The target is a bacterial sulfocyanin-like C-terminal domain-containing protein.

Target sequence: MKKKSLLISVLASTALIACGGGEPAQTSDSPGSSGPAAAPAAAPPPATGEMTMPSWFQVDNEARTVSMTITAGSTNANNYWNFNGATKGAMTITVPEGYAVTIELVNDDPIMAHSLGISTETSSFSGAPEPVPAFPGAMTSNPSSMMESTMPGQRETIQFTVDQAGNYSMVCYIAGHALTGMWVYFNVSADGLVGVQQ

Starting minibinder sequence: MDLSDDELERAISASLAIMVEVMARSFDPGPGPGSKSEKEYLDELDEFAALMASRSPKTRRILRKIYPRFRRALRRRLRRIARRRR

Folding the sequences together gives this model.
Amino acid sequence: MKKKSLLISVLASTALIACGGGEPAQTSDSPGSSGPAAAPAAAPPPATGEMTMPSWFQVDNEARTVSMTITAGSTNANNYWNFNGATKGAMTITVPEGYAVTIELVNDDPIMAHSLGISTETSSFSGAPEPVPAFPGAMTSNPSSMMESTMPGQRETIQFTVDQAGNYSMVCYIAGHALTGMWVYFNVSADGLVGVQQ
Amino acid sequence: MDLSDDELERAISASLAIMVEVMARSFDPGPGPGSKSEKEYLDELDEFAALMASRSPKTRRILRKIYPRFRRALRRRLRRIARRRR
Repeated sequence: MKKKSLLISVLASTALIACGGGEPAQTSDSPGSSGPAAAPAAAPPPATGEMTMPSWFQVDNEARTVSMTITAGSTNANNYWNFNGATKGAMTITVPEGYAVTIELVNDDPIMAHSLGISTETSSFSGAPEPVPAFPGAMTSNPSSMMESTMPGQRETIQFTVDQAGNYSMVCYIAGHALTGMWVYFNVSADGLVGVQQ
Repeated sequence: MDLSDDELERAISASLAIMVEVMARSFDPGPGPGSKSEKEYLDELDEFAALMASRSPKTRRILRKIYPRFRRALRRRLRRIARRRR
């Protein structure tokens, strides 16, 4: 069983990079690169655990690909509403900008449908988040449907390219799931950093 | 995954409780666009329960036992919200 962090709100990086300002980043170096109020510095990833390559996470730097298997309901944590046992950003997945990413979502929850999408929202979710993928194709089919998404015992594979460095989230879009904690951090690194922190 | 009867009942109860909470938070009985009625929310919860019940005879038996109280709880909450908006 994964430990859940109670400090989610403090260290949650705002991956709302698309918001375009309102964050107090005080460190733009070029006048042409940032507006008058310093754009907020990207907060560090909330998880500071050791960077690892778990068996479900594979990197091929020559092909510039990352592949992973994400199991919804891997444990009974959060009523099975978890990704690989993690909830509420207690795991951070980092992939390098420009890489092709393949995710196989496996639903081991005995009861509930699940979905998986990469979102520009982080750490704070409505009860019914809009299923807008941060990258084209970074969303499973019918992501809000309790009847037609990835059903118990099914699996679904998505493939997409991460073409913009930043802080994102991996989110289940079934109503109530993200709100109760079915999400983890998904970061796209500009410096080639890759792996999983828990 | 083999769950004991008690584990399965707790998982089903938690799922229903979260559904009731999310539906109640989403309920807006005013004239706003996209509003769902009390009946529409109750029908959606009935559909969710039917889907769960179709998974196995054990799940169906558990839902027959526990589902009515969740349905009543949702209806009461929606009616209370509607009364406060009148």

All structures and binding outcomes described here are computed, and none has been measured at the bench.

The first trial introduces A11L/S15K/I18Q into helix 1 of the binder. This variant is thought to leave the binder about as able to bind the target as before. Neither sequence can be placed reliably on the target, so there are no contacts to compare, and the starting design stays.

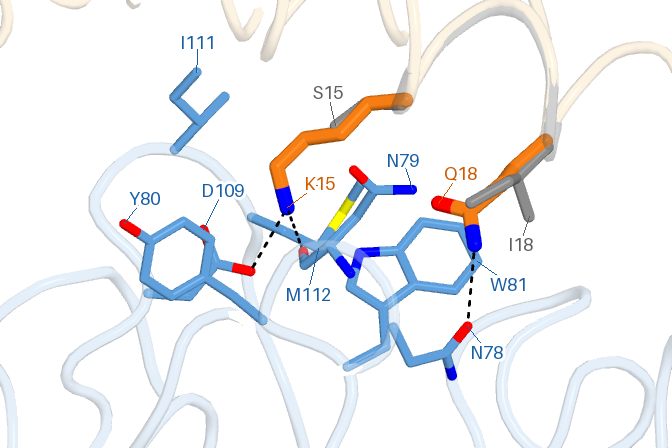
S15K and I18Q near target N79, Y80, W81 and D109, with the old binder overlaid on the new pose, old side chains in gray, new ones in orange and target residues in blue. Each close-up shows one of several predicted models, with close polar atoms joined by dashes; the text counts only contacts that most of the models share.

When R25K/E47M/F48I is applied across helices 1 and 2, contact with the target is expected to weaken. The binding position remains uncertain, leaving the decline without a structural explanation. The mutations are dropped.

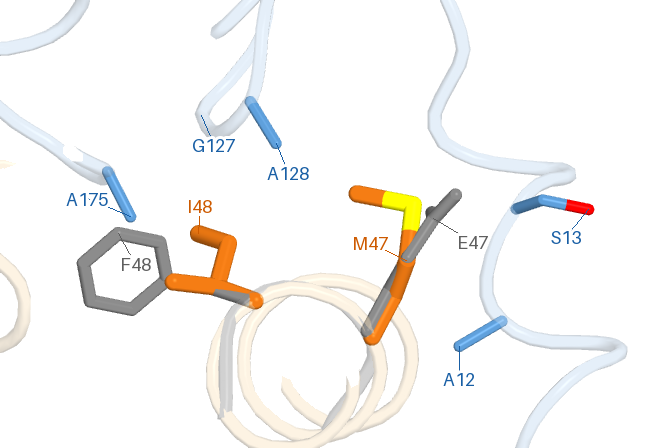
F48I and E47M near target A12, S13, G127 and A175, with the old binder overlaid on the new pose.

The A11K mutant, altered in helix 1, is predicted to bind more avidly than the starting design. A well-defined complex now appears. The lysine forms a salt bridge with target D109, hydrogen-bonds to the backbone of target N79, and lies against target Y80, P110 and I111. Its hydrocarbon stem and charged tip probably suit this mix of nonpolar surface and acidic charge, whereas alanine offers neither reach nor charge. A11K is carried forward.

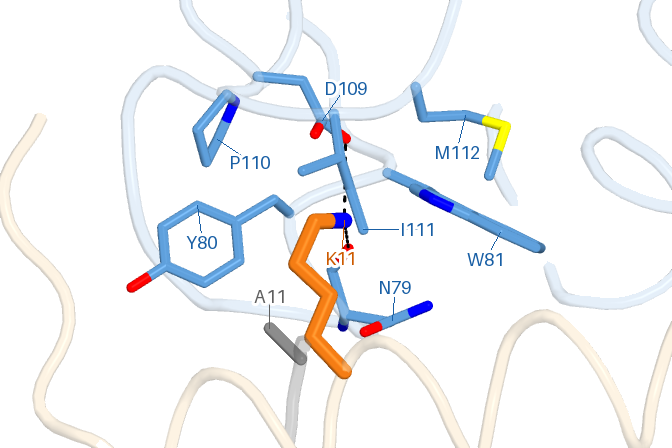
A11K among target N79, Y80, D109, P110 and I111.

Predicted affinity after R10S/I12D/R55W is greatly reduced, and the binder loses its defined placement. Beforehand, R10 in helix 1 has no lasting contact, I12 grazes target I111, and R55 in helix 2 rests on target I111 and P152. A carboxylate or a bulky indole may fit poorly beside target I111, but the trial cannot separate these effects. The set is discarded.

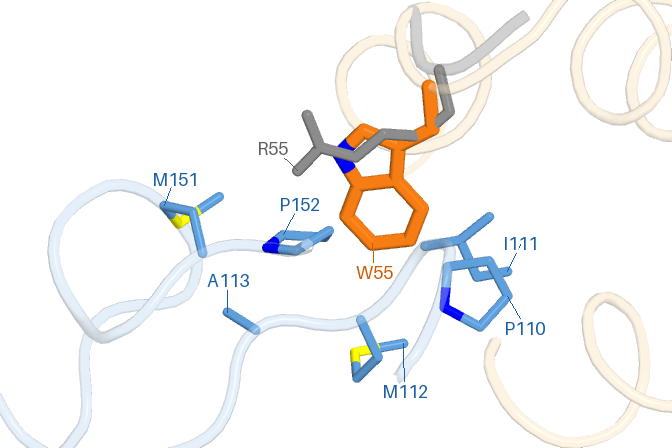
R55W near target I111, M151 and P152, with the variant overlaid on the earlier pose.

In silico, the S15A variant's affinity is on par with the best design so far. This helix 1 position exchanges a hydrogen bond to target N79 for packing against target W81, while binder K11 gains a backbone hydrogen bond to target N79. The changes may offset one another, and serine stays.

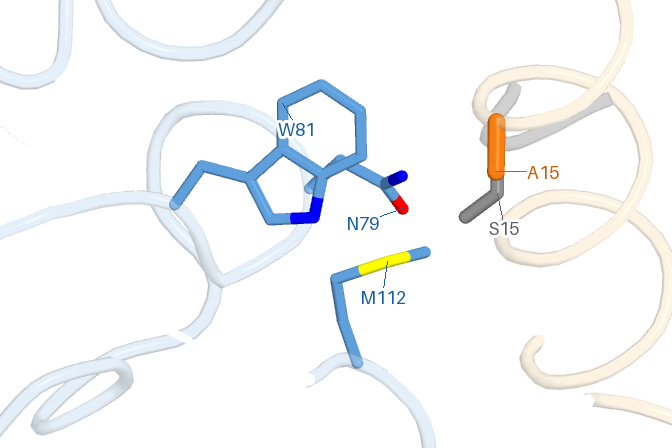
S15A beside target N79, W81 and M112.

The D43N variant, which removes a charge from helix 2, is predicted to leave binding about the same. Neither side chain holds on to the target. The binder shifts, gaining contact with target N79 and L179 through helix 1 while losing some with target M151 and I111 through helix 2. D43N is not kept.

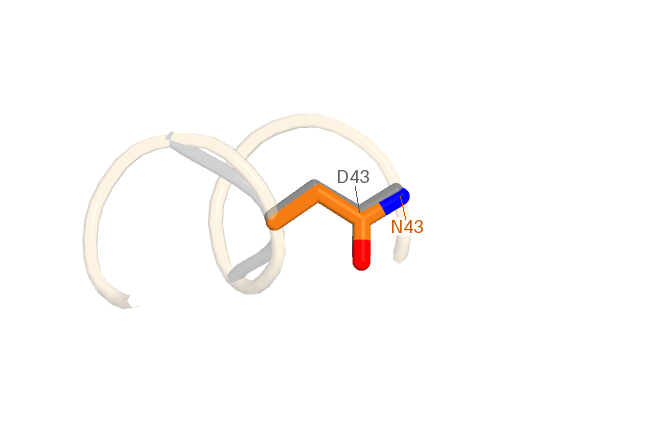
D43N with the old binder overlaid on the new pose and no target residue close enough to draw.

When I18V is applied in helix 1, binding is expected to strengthen greatly. Valine touches the same target residues as isoleucine: W81, G176 and T180. Elsewhere, binder L8, A14 and S15 gain packing against target I111, N79 and W81, respectively, while binder L51 leaves target M151. A side chain shorter by one carbon may let the helix settle more snugly while preserving its nonpolar contact. I18V joins A11K.

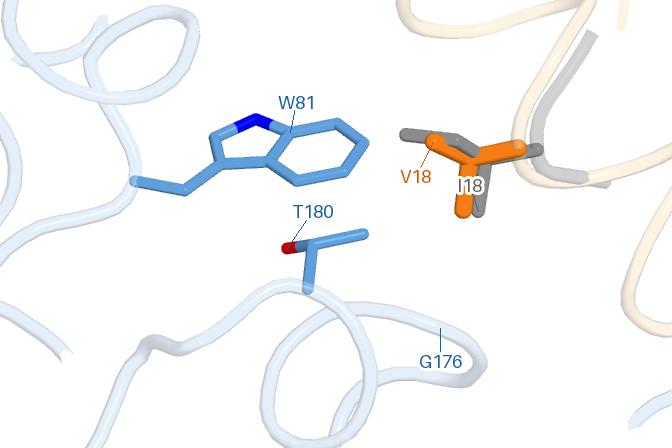
I18V against target W81, G176 and T180.

The D43P mutant is predicted to bind much as the best design so far does. Position 43 again makes no lasting contact with the target. Proline often disrupts helices, but it seems tolerated at this point in helix 2. Aspartate is retained.

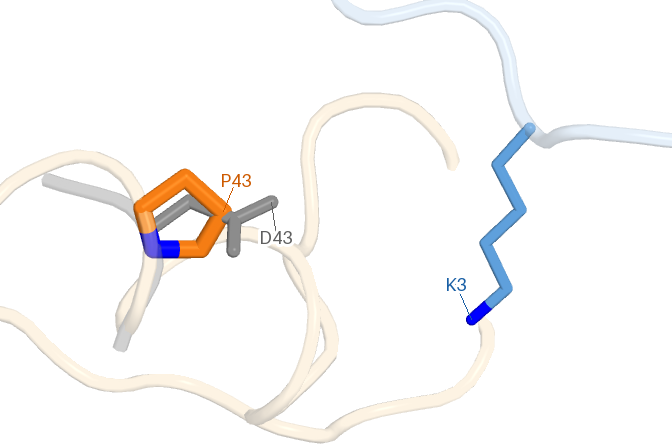
D43P with target K3 nearby.

Computed affinity after L3F/K36F/E40V is sharply reduced. In the binder's loops, F3 keeps the leucine's contacts with target Y80 and P110, and F36 meets target V10 where lysine brushed target L6 and L7. In helix 2, V40 rests on target L7, replacing a glancing contact with target L6. The binder also shifts, so the new nonpolar contacts may come at the cost of overall fit. No single mutation can be blamed, and none is kept.

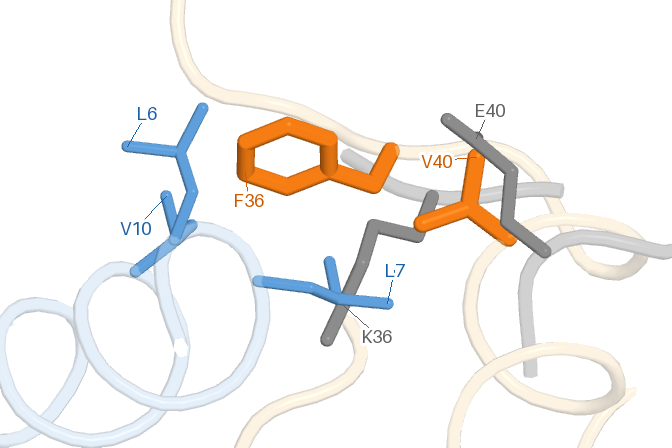
K36F and E40V near target L6, L7 and V10.

In silico, the S15A/V22I/R55A variant's affinity declines steeply, and no reliable complex remains. In the best design so far, binder S15 engages target N79 and W81, binder V22 lies against target G127, and binder R55 hydrogen-bonds to the backbone of target I111 while touching target P152. S15A alone was neutral, though before I18V, so crowding at position 22 or loss of the arginine is the likelier cause. The set is dropped.

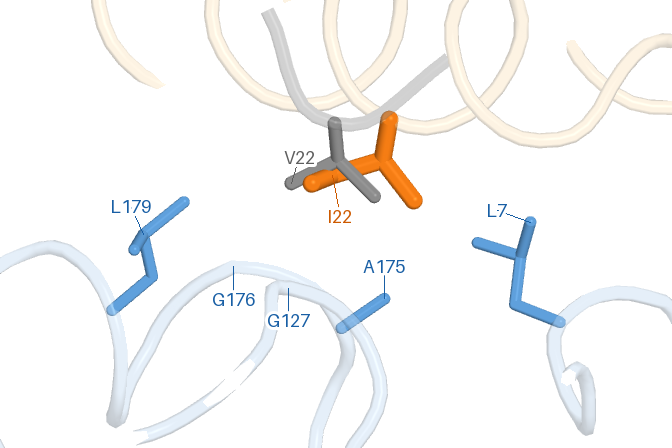
V22I near target L7, G127, A175 and L179.

The M1F/K36H/F48Y variant is predicted to leave the binder better able to bind the target. At the N-terminus, F1 keeps methionine's contact with target Y80 and adds target S74 and T75. Loop residue H36 replaces lysine's faint contacts with packing on target V10 and hydrogen bonds to target S13 and the backbone of target S9. In helix 2, Y48 retains target M112 and M146 and adds target L7. Binder Y41 and E44 also reach target V10, and binder S26 meets target T14. A broader hold on the target's N-terminal helix may explain the gain, although the credit cannot be divided. All three mutations are carried forward.

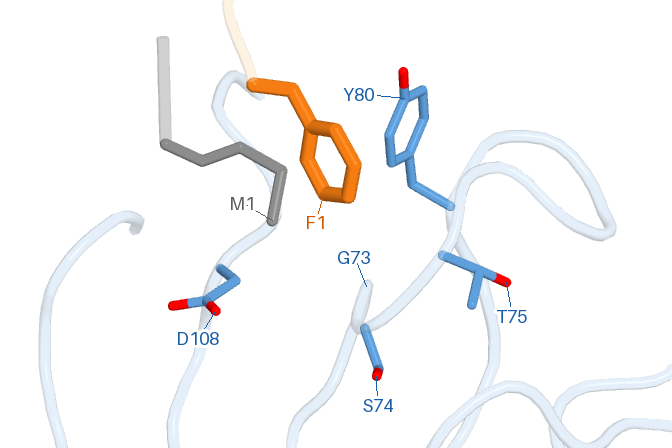
M1F beside target S74, T75 and Y80.

When F1M/R25D/S26L is applied, binding is expected to persist about unchanged. Binder M1 keeps target Y80 but trades target S74 and T75 for D108. In helix 1, D25 gives up a faint contact with target L179, and L26 packs against target V10 in place of serine's hydrogen bond to target T14. Phenylalanine at position 1 thus appears dispensable in this combination. The mutations are not adopted.

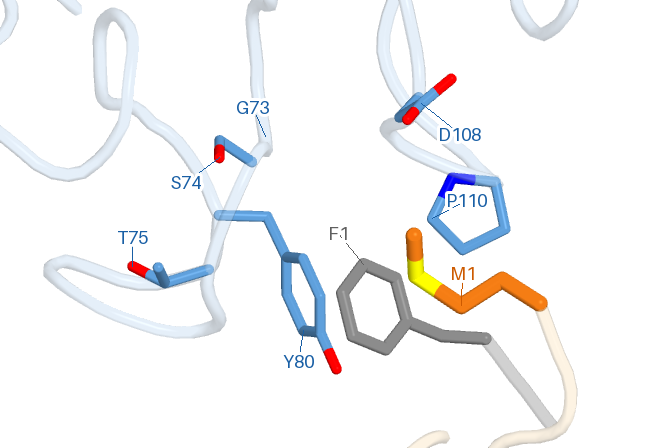
F1M near target S74, T75, Y80 and D108.

The R25D single mutant is likewise predicted to bind about as well as the best design so far. Arginine only skims target L179, and aspartate has no stable partner, which may be why reversing the charge matters so little. Arginine stays.

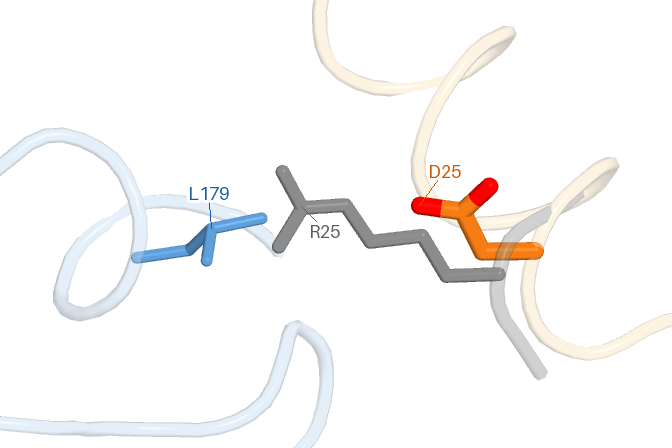
R25D near target L179.

Modelled affinity after I12H/E47D/Y48R is greatly reduced, and the binder's position becomes uncertain. Previously, binder I12 touches target I111, binder E47 touches target L6, and binder Y48 sits among target L7, M112 and M146. These partners are all nonpolar, so a more polar histidine, a shorter acid or a charged arginine could each be costly. The set is discarded.

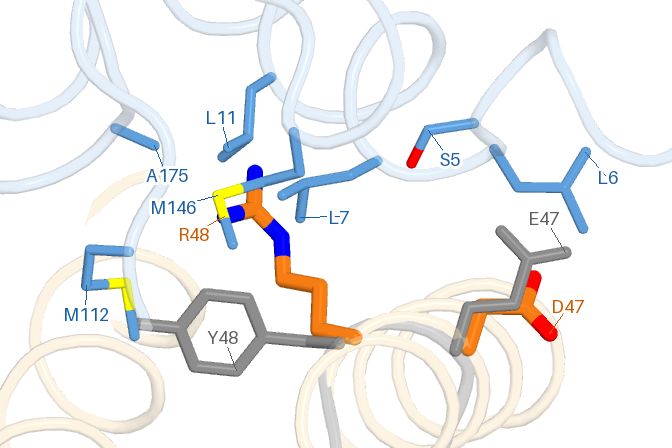
Y48R and E47D near target L6, L7, M112 and M146, with the variant overlaid on the earlier pose.

In silico, the K11L variant's affinity falls far below that of the best design so far. Leucine still touches target N79, Y80 and I111, but the salt bridge to target D109 and the hydrogen bonding to target N79 vanish. The binder shifts, and its S15 also loses the bond to target N79. Nonpolar bulk alone appears insufficient at position 11, and lysine is retained.

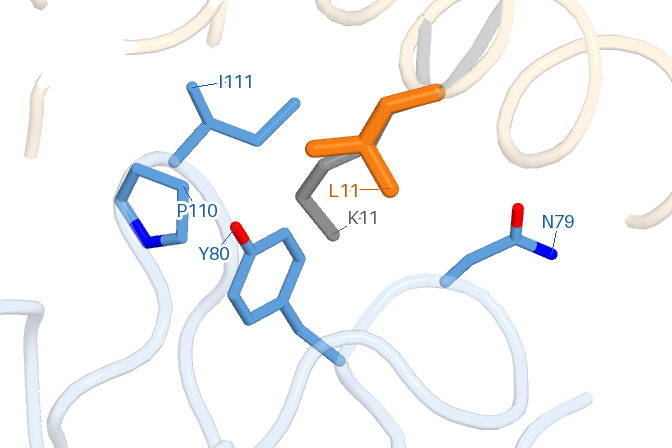
K11L among target N79, Y80, P110 and I111, with the old binder overlaid on the new pose.

The L51F variant, altered in helix 2, is predicted to leave the binder about as able to bind. The ring keeps leucine's contacts with target M146 and M147 and extends to target M151. Losses elsewhere, including binder K11's backbone hydrogen bond to target N79, may cancel any benefit. Leucine stays.

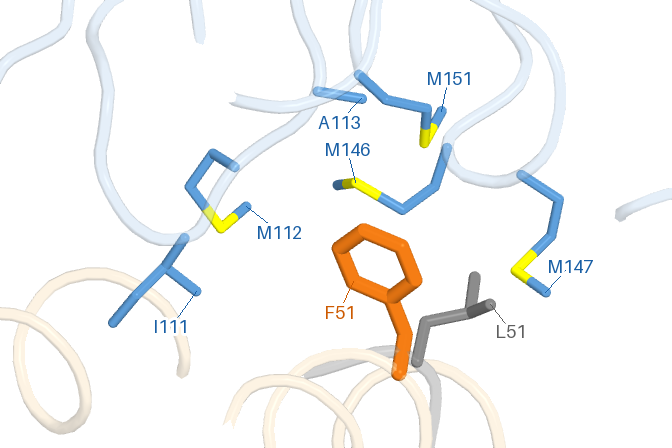
L51F against target M146, M147 and M151.

When K11N/D28E/E44L is applied, contact with the target is expected to weaken severely. The variant cannot be placed with confidence. Asparagine is shorter than lysine and has no charge to pair with target D109. In helix 2, leucine lacks the carboxylate of E44, a residue that hydrogen-bonds to target S9 and the backbone of target L7. Either change seems a likelier cause than the one at loop residue D28, which only grazes target I17. None is kept.

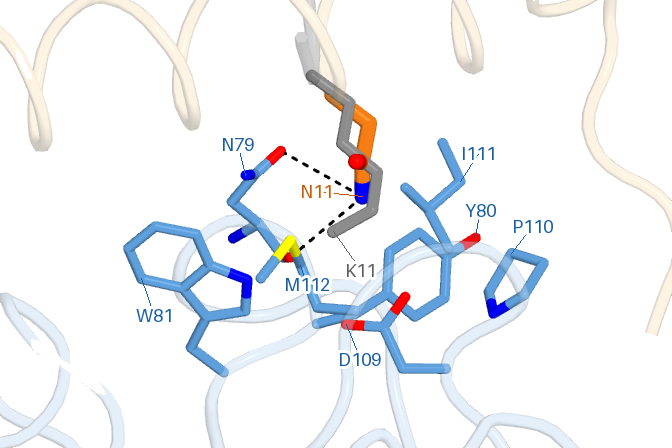
K11N near target N79, Y80, D109 and I111.

The A73E mutant is predicted to bind much as the best design so far does. This position lies in helix 3, where neither alanine nor glutamate engages the target steadily. Contacts with the target's N-terminal helix rearrange, with no evident link to the mutation, and alanine stays.

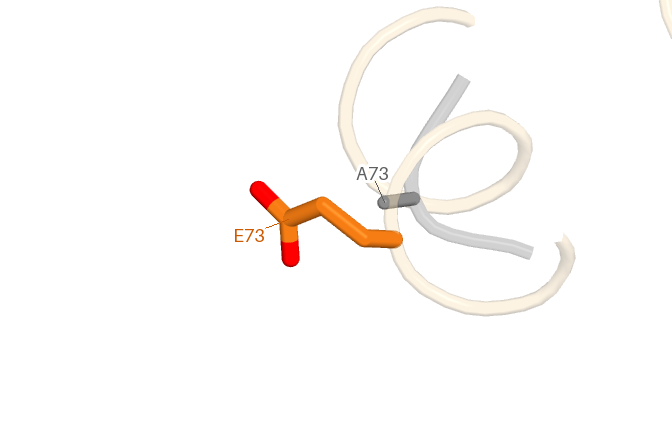
A73E, with no target residue close enough to draw.

The best design overall carries M1F/A11K/I18V/K36H/F48Y and is predicted to bind far better than the starting design.

Final sequence: FDLSDDELERKISASLAVMVEVMARSFDPGPGPGSHSEKEYLDELDEYAALMASRSPKTRRILRKIYPRFRRALRRRLRRIARRRR

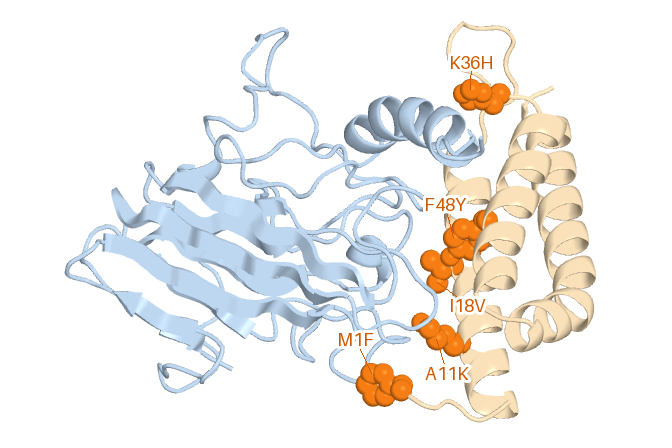
The whole final complex, with the target in pale blue, the binder in pale orange and the side chains of M1F/A11K/I18V/K36H/F48Y as orange spheres.

The predictions favor a binder anchored through helix 1. The clearest preferences are lysine at position 11, pairing with target D109 and bonding to target N79, and a compact valine rather than isoleucine at position 18, against target W81, G176 and T180. With less certainty, because the evidence comes from combined mutations, they favor an aromatic residue at 48 facing target M112 and M146, a nonpolar residue at 12 and arginine at 55 beside target I111, and hydrogen-bonding residues at 36 and 44 along the target's N-terminal helix. Binder positions 15, 25, 43, 51 and 73 accept the single mutations tried without predicted gain. The predictions argue against removing the charge at position 11, and more tentatively against adding charge beside the target's nonpolar patches or making positions 36, 40 and 44 hydrophobic.